Designing a minibinder for a bacterial putative restriction endonuclease domain-containing protein

A phenylalanine on a target helix, flanked by arginines and other aromatic side chains, marks this site on a bacterial putative restriction endonuclease domain-containing protein. All structures and binding effects described here are computed, and none has been measured.

Target sequence: MARIALHSILCYKMQYSSCIIALCLPWRIYLAMAAYMAFHNKEMGILCITKLFYYSIKKGCVTMPLPQREDYTIEDIYALPEGTRAELIDGQIYYMAPPTRKHQDIVGALYRKIADYIDSKGGSCKTYVSPFAVFLNENDKNYVEPDISVICDSSKLNDKGCTGAPDWIIEIVSPGSRRMDYFTKLFKYRTAGVREYWIVDPLKNFVIVYNFDTSDSEQYTFADTIKAGIYEDLYIDFSKMDF

Starting binder sequence: MSKELKDFTKEELKARLQTAKDFEFYLENNPPTSPQEAAEDFAIGYKNLREQGFSDEEIASWFEELFEKYVLGR

The predicted pose of the binder on its target:
């Protein structure tokens, strides 16, 4: 009863008194509240969400997350218990699930194809598989461990991993990583200066290839032969891989 | 003089457009099924658009449209 009455007060009586208090909350909490009300009373939820969001943005509270709650650094990654694997994106920690056998088979097959190609051409690019540290930006708020990284600028490599954007990243989708691979990382890799990004989705037998230099993408299935855009003649044929 | 579109390079304008397209494309193909999913998706979209220099007014206006279309199914 008290929760229903509170929701009704927030939605119906848009006097903005309760909304003003909400304006200083972390915007994830604000949007969750607004979405919750919209799912339970669409007409009142729409009006409430629109006004709360607009006032929150107008006052600047929506863009001001509480620093002490969601502002982790790379040092916090290093402080995690032994055996814990995590990534850090814009100060937010994302814990990594253990990889499945199929995930590992795909990584291994791709690594062999890419490394063999580079060796056959006498190329200077280096290929790495997770765990491998990539410090995407010149800040302490971003730390990733891509499934496969190809780095052609040796000045980015050091004993800790890769400082700056790899030339090519491949991520293999697992259950629970879909938003991360298709949305969150897409933006972070594009803006960090990655040149080519592959999302390999064995759940859908689907590959999407992003060419960030041309702002193009192409969609393939595992039945297709896929050209790596950063190389003249590297072709990946998933149908010939045993996984 | 207020901030103007000509203050962005051609490459920056292209990145701004692509960031907006990526968010709508994701929502179209992955409409949220709970309040928490919607909040997480729009939070990510908001942060990305701000990083590309969209104003809060631009984002609020567009998010109202996106929320009606992809969260409420209108």
């Amino acid at each position: 009863m008290a929760r229903i009455a509170l929701h009704s007060i927030l939605c119906y009586k848009m006097q903005y008194s309760s909304c003003i208090i909400a304006l200083c909350l972390p915007w994830r909490i604000y949007l969750a509240m607004a979405a919750y009300m919209a799912f339970h009373n669409k007409e009142m939820g729409i009006l409430c969400i629109t006004k709360l969001f607009y006032y929150s943005i107008k006052k600047g509270c929506v863009t001001m997350p509480l620093p002490q709650r969601e502002d982790y650094t790379i040092e916090d990654i290093y402080a995690l218990p032994e055996g814990t694997r995590a990534e850090l994106i814009d100060g937010q920690i994302y814990y990594m699930a253990p990889p499945t056998r199929k995930h590992q088979d795909i990584v291994g097959a791709l690594y062999r194809k890419i490394a063999d190609y580079i060796d056959s051409k006498g190329g200077s690019c280096k290929t790495y598989v997770s765990p491998f540290a990539v410090f995407l930006n010149e800040n302490d708020k971003n730390y990733v461990e891509p499934d496969i990284s190809v780095i052609c600028d040796s000045s980015k490599l050091n004993d800790k991993g890769c400082t700056g954007a790899p030339d090519w990243i491949i991520e293999i989708v697992s259950p629970g990583s879909r938003r991360m691979d298709y949305f969150t990382k897409l933006f972070k890799y594009r803006t960090a200066g990655v040149r080519e990004y592959w999302i390999v989705d064995p759940l859908k037998n689907f590959v999407i290839v992003y060419n960030f230099d041309t702002s193009d993408s192409e969609q393939y299935t595992f039945a297709d032969t896929i050209k790596a855009g950063i190389y003249e003649d590297l072709y990946i044929d998933f149908s010939k891989m045993d996984f | 003089m207020s901030k103007e579109l000509k203050d962005f390079t051609k490459e920056e304008l292209k990145a701004r457009l692509q960031t907006a397209k990526d968010f709508e494309f994701y929502l179209e193909n992955n409409p949220p099924t709970s309040p928490q999913e919607a909040a997480e998706d729009f939070a990510i979209g908001y942060k990305n658009l701000r990083e590309q220099g969209f104003s809060d007014e631009e984002i609020a206006s567009w998010f109202e449209e996106l929320f009606e279309k992809y969260v409420l199914g209108r």

That phenylalanine is target Phe183. Helices 1 and 2 of the 74-residue binder gather around it and its neighbours Arg179, Phe187 and Arg190, while helix 3 lies along target residues from Ala35 to Ile57. Each variant carries replacements in the binder and is compared with the parent sequence, the best design up to that point.

1. Phe42Leu, in helix 2, gives a predicted loss. The phenylalanine only grazes target Trp27 and Leu31, yet with leucine the binder has no reliable placement. Such light contacts do not explain the result.

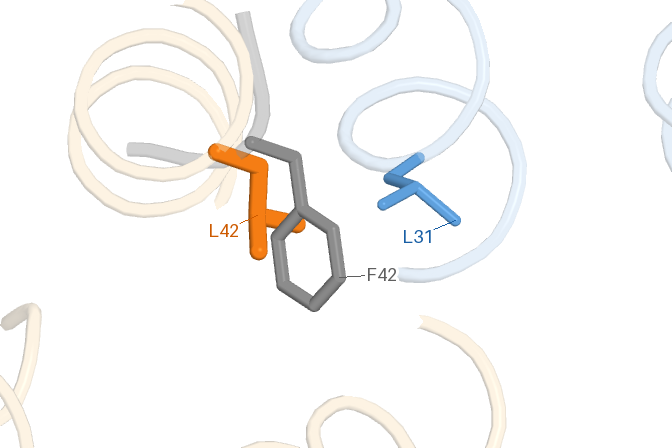
Phe42Leu beside target Leu31, with the old side chain in gray, the new one in orange and the target in blue. In every panel, a dashed line is a polar contact in that particular model; only those that persist from model to model count as bonds in the text.

2. Glu37Leu and Tyr46Ser, both in helix 2, make the design less likely to bind, by the model. Binder Glu37 brushes target Arg179, and binder Tyr46 rests against target Trp27. The variant's pose is uncertain. Losing the aromatic pairing is a plausible cause, but neither replacement is tested alone.

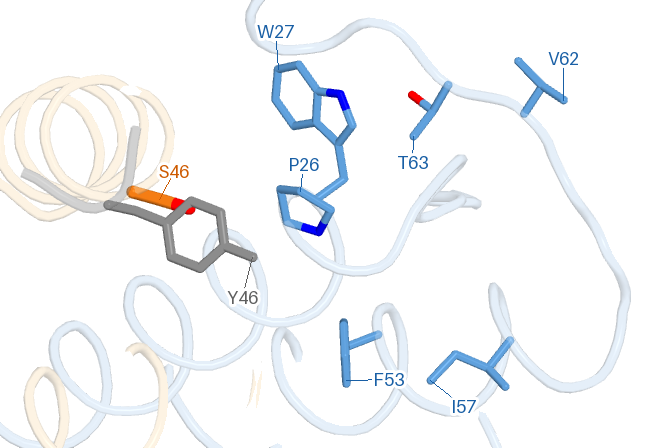
Tyr46Ser with target Trp27, Phe53, Ile57 and Thr63.

3. Asp41Glu in helix 2 and Ile59Met in helix 3 bring a predicted loss. The aspartate forms a salt bridge with target Arg179, while the isoleucine makes no lasting target contact. No dependable complex emerges, so the bridge may need the shorter acid, or methionine may disturb the binder's own packing.

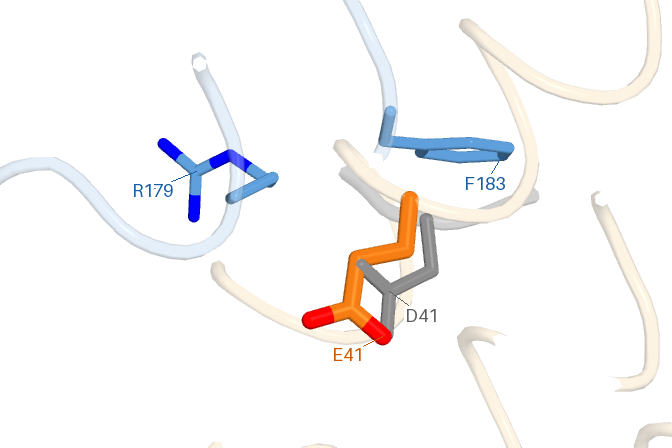
Asp41Glu near target Arg179 and Phe183.

4. Asn48Tyr, in helix 2, is a predicted gain and enters the parent sequence. Asparagine rests only on target Phe187. Tyrosine also reaches target Phe183, Thr184 and Lys188 and hydrogen-bonds to target Asp90, so its broad ring and polar tip probably suit this mixed surface. The binder shifts, bringing its Phe25 against target Tyr182 and drawing its Glu51 off target Phe187.

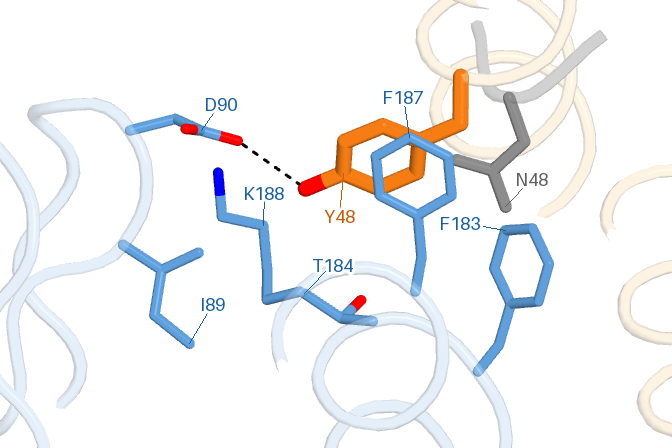
Asn48Tyr among target Asp90, Phe183, Thr184, Phe187 and Lys188.

5. With Lys14Arg and Phe23Tyr in helix 1, the model finds binding less likely. Arginine gives up the lysine's hydrogen bond to target Ser215, while either ring at position 23 lies against target Phe183. The pose moves, so that binder Glu37 gains a salt bridge with target Arg179 and binder Phe25 leaves target Tyr182. The added hydroxyl may fit poorly, though its effect is not isolated.

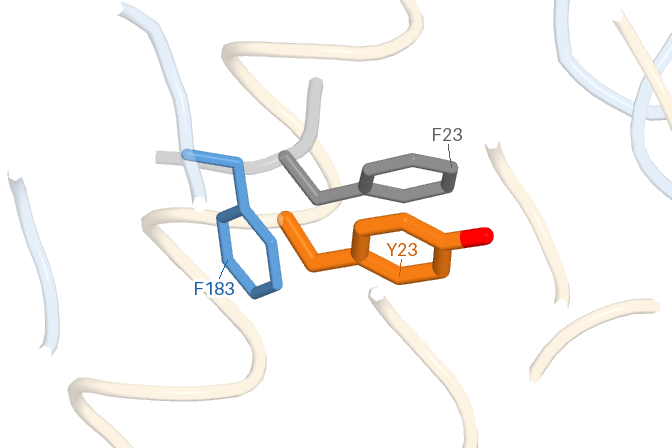
Phe23Tyr beside target Phe183.

6. Ile44Glu, in helix 2, produces a large predicted gain and is carried forward. Glutamate keeps the isoleucine's packing against target Arg179 and Phe183 and adds a hydrogen bond to target Thr184. Its methylene groups apparently supply enough nonpolar surface, while its carboxylate finds a partner in positively charged surroundings.

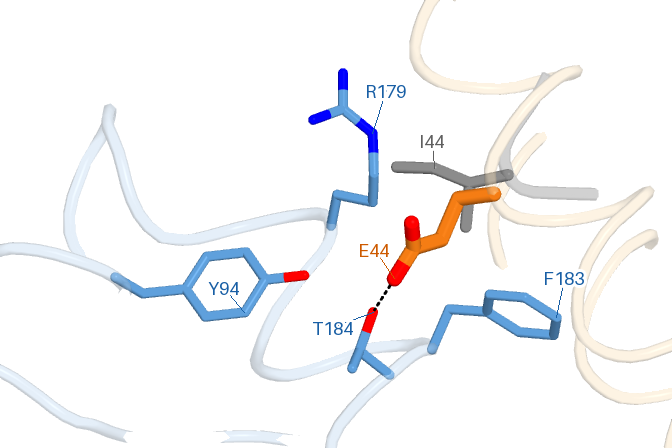
Ile44Glu with target Tyr94, Arg179, Phe183 and Thr184.

7. Asn29Glu in helix 1 and Glu37Asp in helix 2 make binding more likely, by the model, and both join the parent sequence. Position 29 keeps its backbone hydrogen bond to target Lys204 and adds a salt bridge with it. Either acid at position 37 only skims target Arg179. The new charge pair may account for the gain, but the replacements cannot be judged separately.

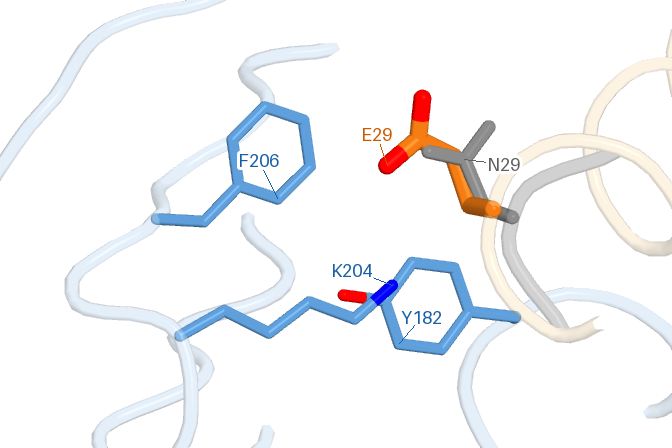
Asn29Glu near target Tyr182, Lys204 and Phe206.

8. Thr19Asn in helix 1 and Tyr46Arg in helix 2 cause a large predicted loss. In the parent sequence, the threonine sits against target Phe187 and the tyrosine against target Trp27. The variant cannot be placed reliably, perhaps because these aromatic surfaces suit the more polar newcomers poorly.

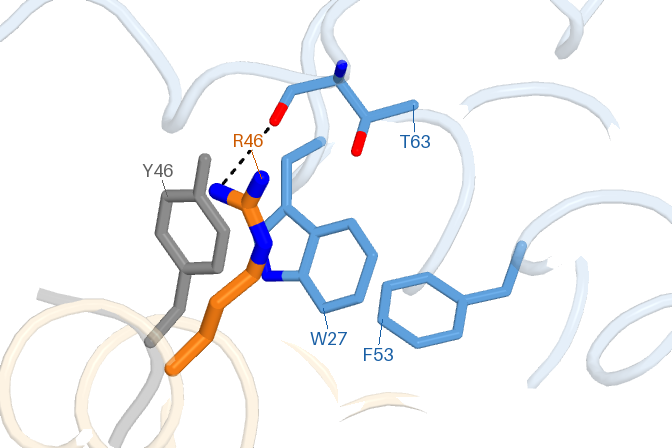
Tyr46Arg with target Trp27, Phe53 and Thr63.

9. Glu40Ile, in helix 2, is a predicted loss. Isoleucine touches target Arg179 but cannot reproduce the glutamate's salt bridge. As the pose shifts, binder Pro35, Ala39 and Phe42 lose their packing against target Tyr36, Ala32 and Leu31, respectively. The charge pair seems to help position the helix.

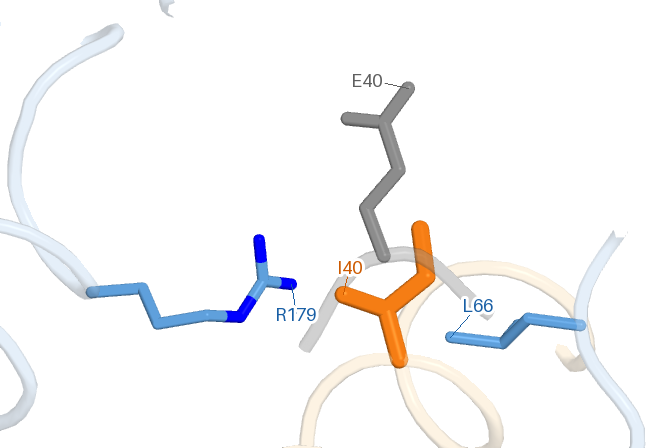
Glu40Ile near target Leu66 and Arg179.

10. Lys14Glu in helix 1 and Glu51Ala in helix 2 leave predicted binding about the same, and neither is kept. Position 14 loses its hydrogen bond to target Ser215, and binder Leu72 parts from target Lys42. Alanine removes a like charge near target Asp90 and just reaches target Phe187. These effects may be small or may cancel.

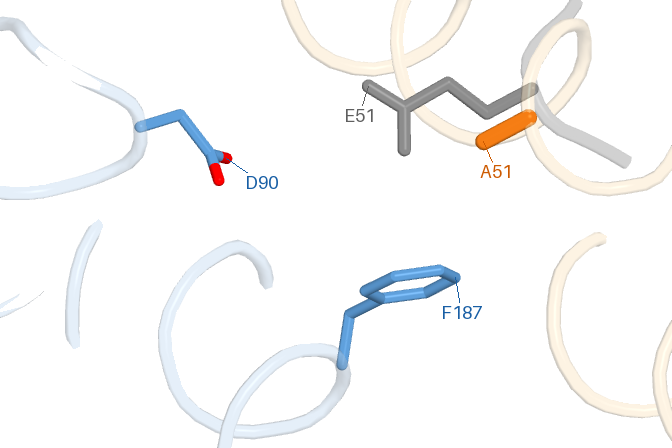
Glu51Ala with target Asp90 and Phe187.

11. Phe25Leu in helix 1 and Asp56Met in helix 3 make the design far less likely to bind, by the model. The phenylalanine nestles among target Tyr182, Phe206, Ile208 and Gln219, whereas the aspartate only brushes target Ile57 and Thr63. The variant has no well-defined pose. Leucine may underfill the ring's niche, although methionine could contribute too.

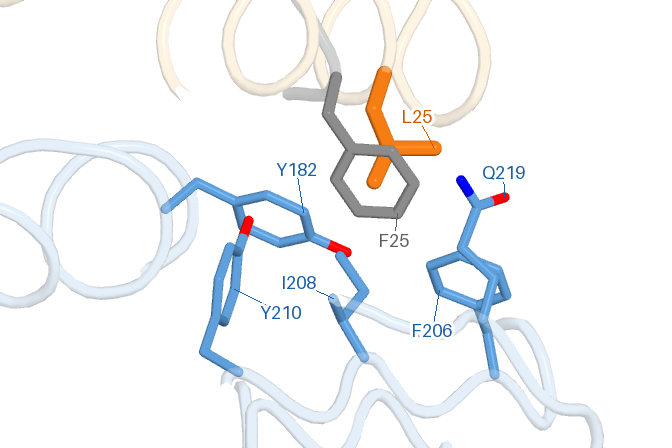
Phe25Leu among target Tyr182, Phe206, Ile208, Tyr210 and Gln219.

12. Lys6Ser in a loop and Glu28Arg in helix 1 bring no clear predicted change, so the parent sequence stands. Neither position holds a target contact before or after, which fits the result. Binder Leu72 again slips off target Lys42.

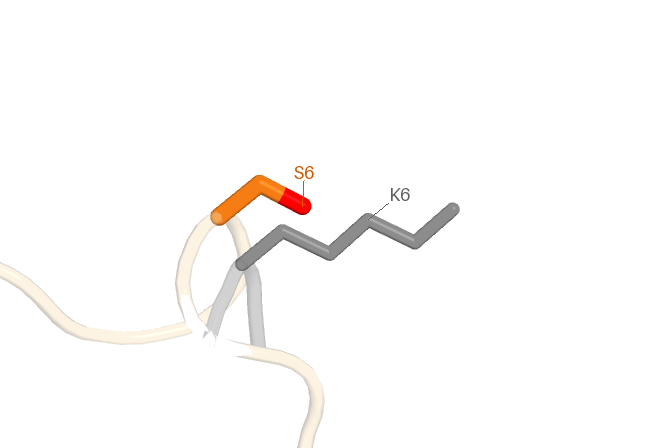
Lys6Ser, with no target residue close enough to be drawn.

13. Pairing Lys6Ser with Glu51Ala is roughly neutral in the model, and the pair is not retained. Position 6 stays clear of the target, and removing the charge near target Asp90 again yields no evident benefit. Binder Tyr48, Phe67 and Leu72 lose contact with target Lys188, Ile49 and Lys42, respectively, at little apparent cost.

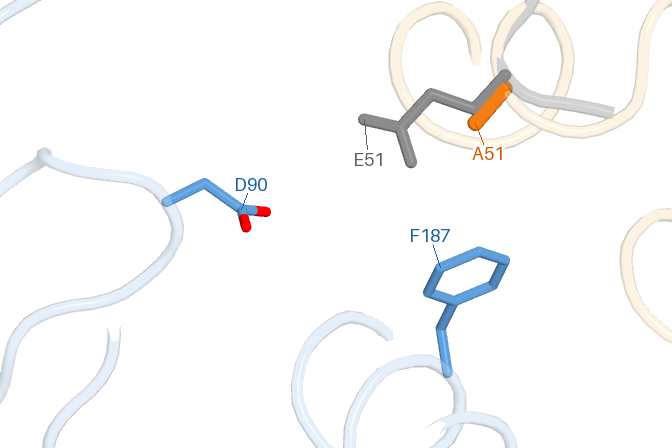
Glu51Ala beside target Asp90 and Phe187.

14. Glu29Asn in helix 1 and Tyr48Gln in helix 2 give a large predicted loss. Asparagine keeps the backbone hydrogen bond to target Lys204 but not the salt bridge. Glutamine still meets target Phe183 and Phe187 but loses target Asp90, Thr184 and Lys188. Binder Glu44 also loses its hold on target Arg179 and Thr184, suggesting that the tyrosine supports neighbouring contacts. New interactions, including a salt bridge from binder Asp37 to target Arg179, do not compensate.

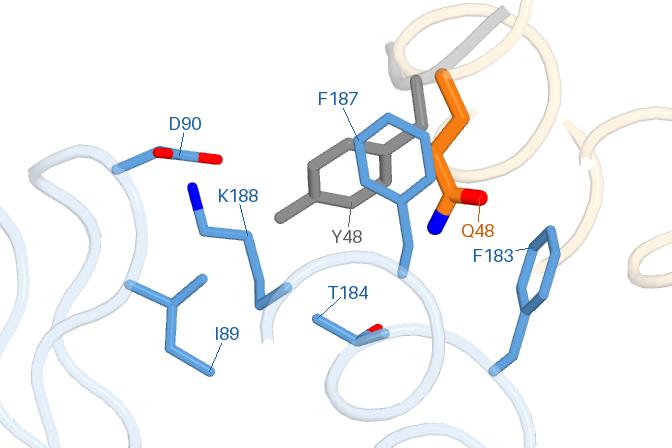
Tyr48Gln among target Asp90, Phe183, Thr184, Phe187 and Lys188.

15. With Pro32Leu and Thr33Trp, in the loop between helices 1 and 2, the model finds binding far less likely. Both original residues make only glancing contact with target Phe39, and the variant's placement is uncertain. The contacts offer little explanation, but removing proline or adding bulk may reshape the turn.

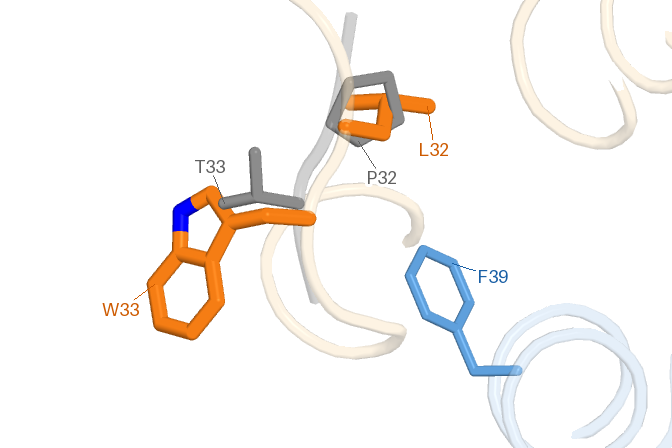
Pro32Leu and Thr33Trp near target Phe39, with the variant laid onto the earlier design's pose.

16. Gly45Arg, in helix 2, results in a large predicted loss. Glycine lies just within reach of target Phe183, and with arginine no trustworthy pose remains. There is probably no room for so long a side chain, and target Arg179 may repel its charge.

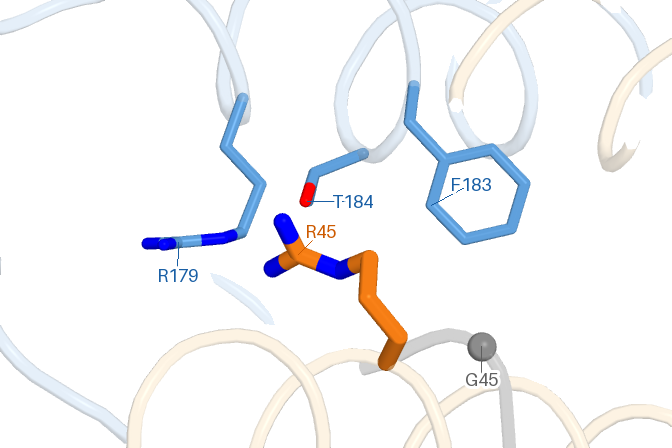
Gly45Arg near target Arg179, Phe183 and Thr184, with the variant laid onto the earlier design's pose.

17. Leu72Met, in helix 3, leaves predicted binding essentially unchanged and is not adopted. Both side chains lie against target Ala38, Lys42 and Ile46, so this patch seems to accept either nonpolar shape.

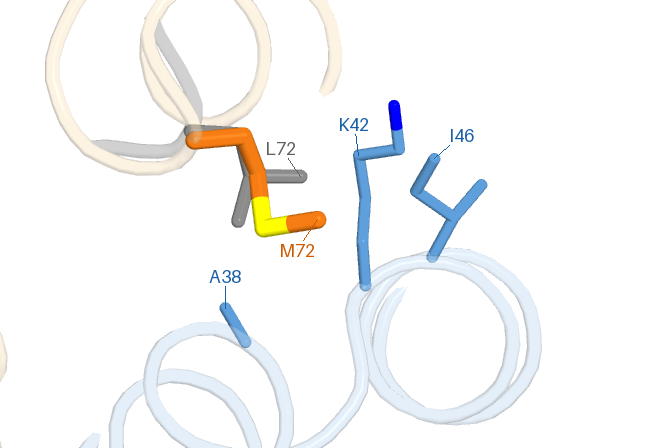
Leu72Met with target Ala38, Lys42 and Ile46.

18. Phe23Leu in helix 1 and Glu64Tyr in helix 3 lead to a predicted loss. Leucine maintains contact with target Phe183, while tyrosine loses the glutamate's light touch on target Thr50 and Tyr54. The binder shifts, taking its Phe67 off target Ile49 and its Leu72 off target Lys42. Together with variant 5, this hints that position 23 prefers phenylalanine, though neither variant isolates it.

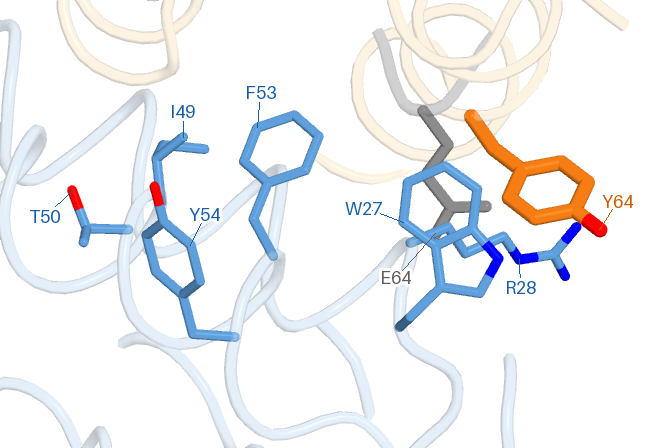
Glu64Tyr near target Ile49, Thr50, Phe53 and Tyr54.

The best design overall is variant 7, which carries Asn29Glu, Glu37Asp, Ile44Glu and Asn48Tyr. By the model, it is far more likely to bind than the starting design, and its interface is predicted with confidence.

Final binder sequence: MSKELKDFTKEELKARLQTAKDFEFYLEENPPTSPQDAAEDFAEGYKYLREQGFSDEEIASWFEELFEKYVLGR

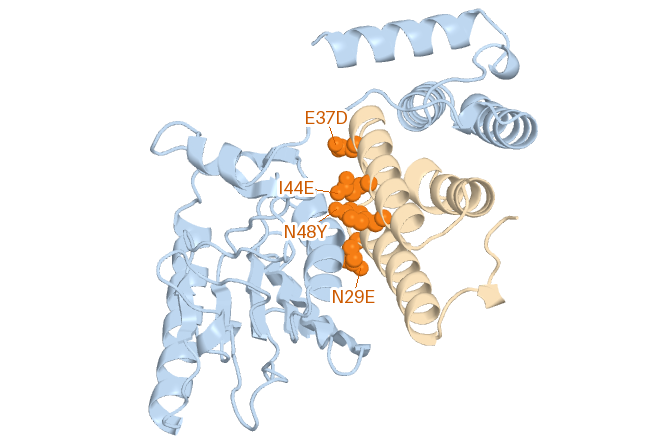
The whole final complex, with the target in pale blue, the binder in pale orange and the side chains that differ from the start as orange spheres.

The predictions favor aromatic packing bordered by well-placed acids. The clearest support is for binder Glu44 and Tyr48, which both cover target Phe183 while hydrogen-bonding to target Thr184 and Asp90, respectively. Binder Glu40, paired with target Arg179, and binder Phe42 are also worth keeping. Paired replacements give more tentative support to binder Phe23, Phe25 and Tyr46 against the target's aromatic surfaces, binder Asp41 beside target Arg179, and binder Glu29 beside target Lys204.

Binder positions 6, 28, 51 and 72 tolerate the replacements tried. The predictions favor leaving binder Gly45 and the Pro32–Thr33 turn alone, and they weigh against trading interface rings for smaller or more polar side chains, or a salt-bridging acid for a nonpolar one.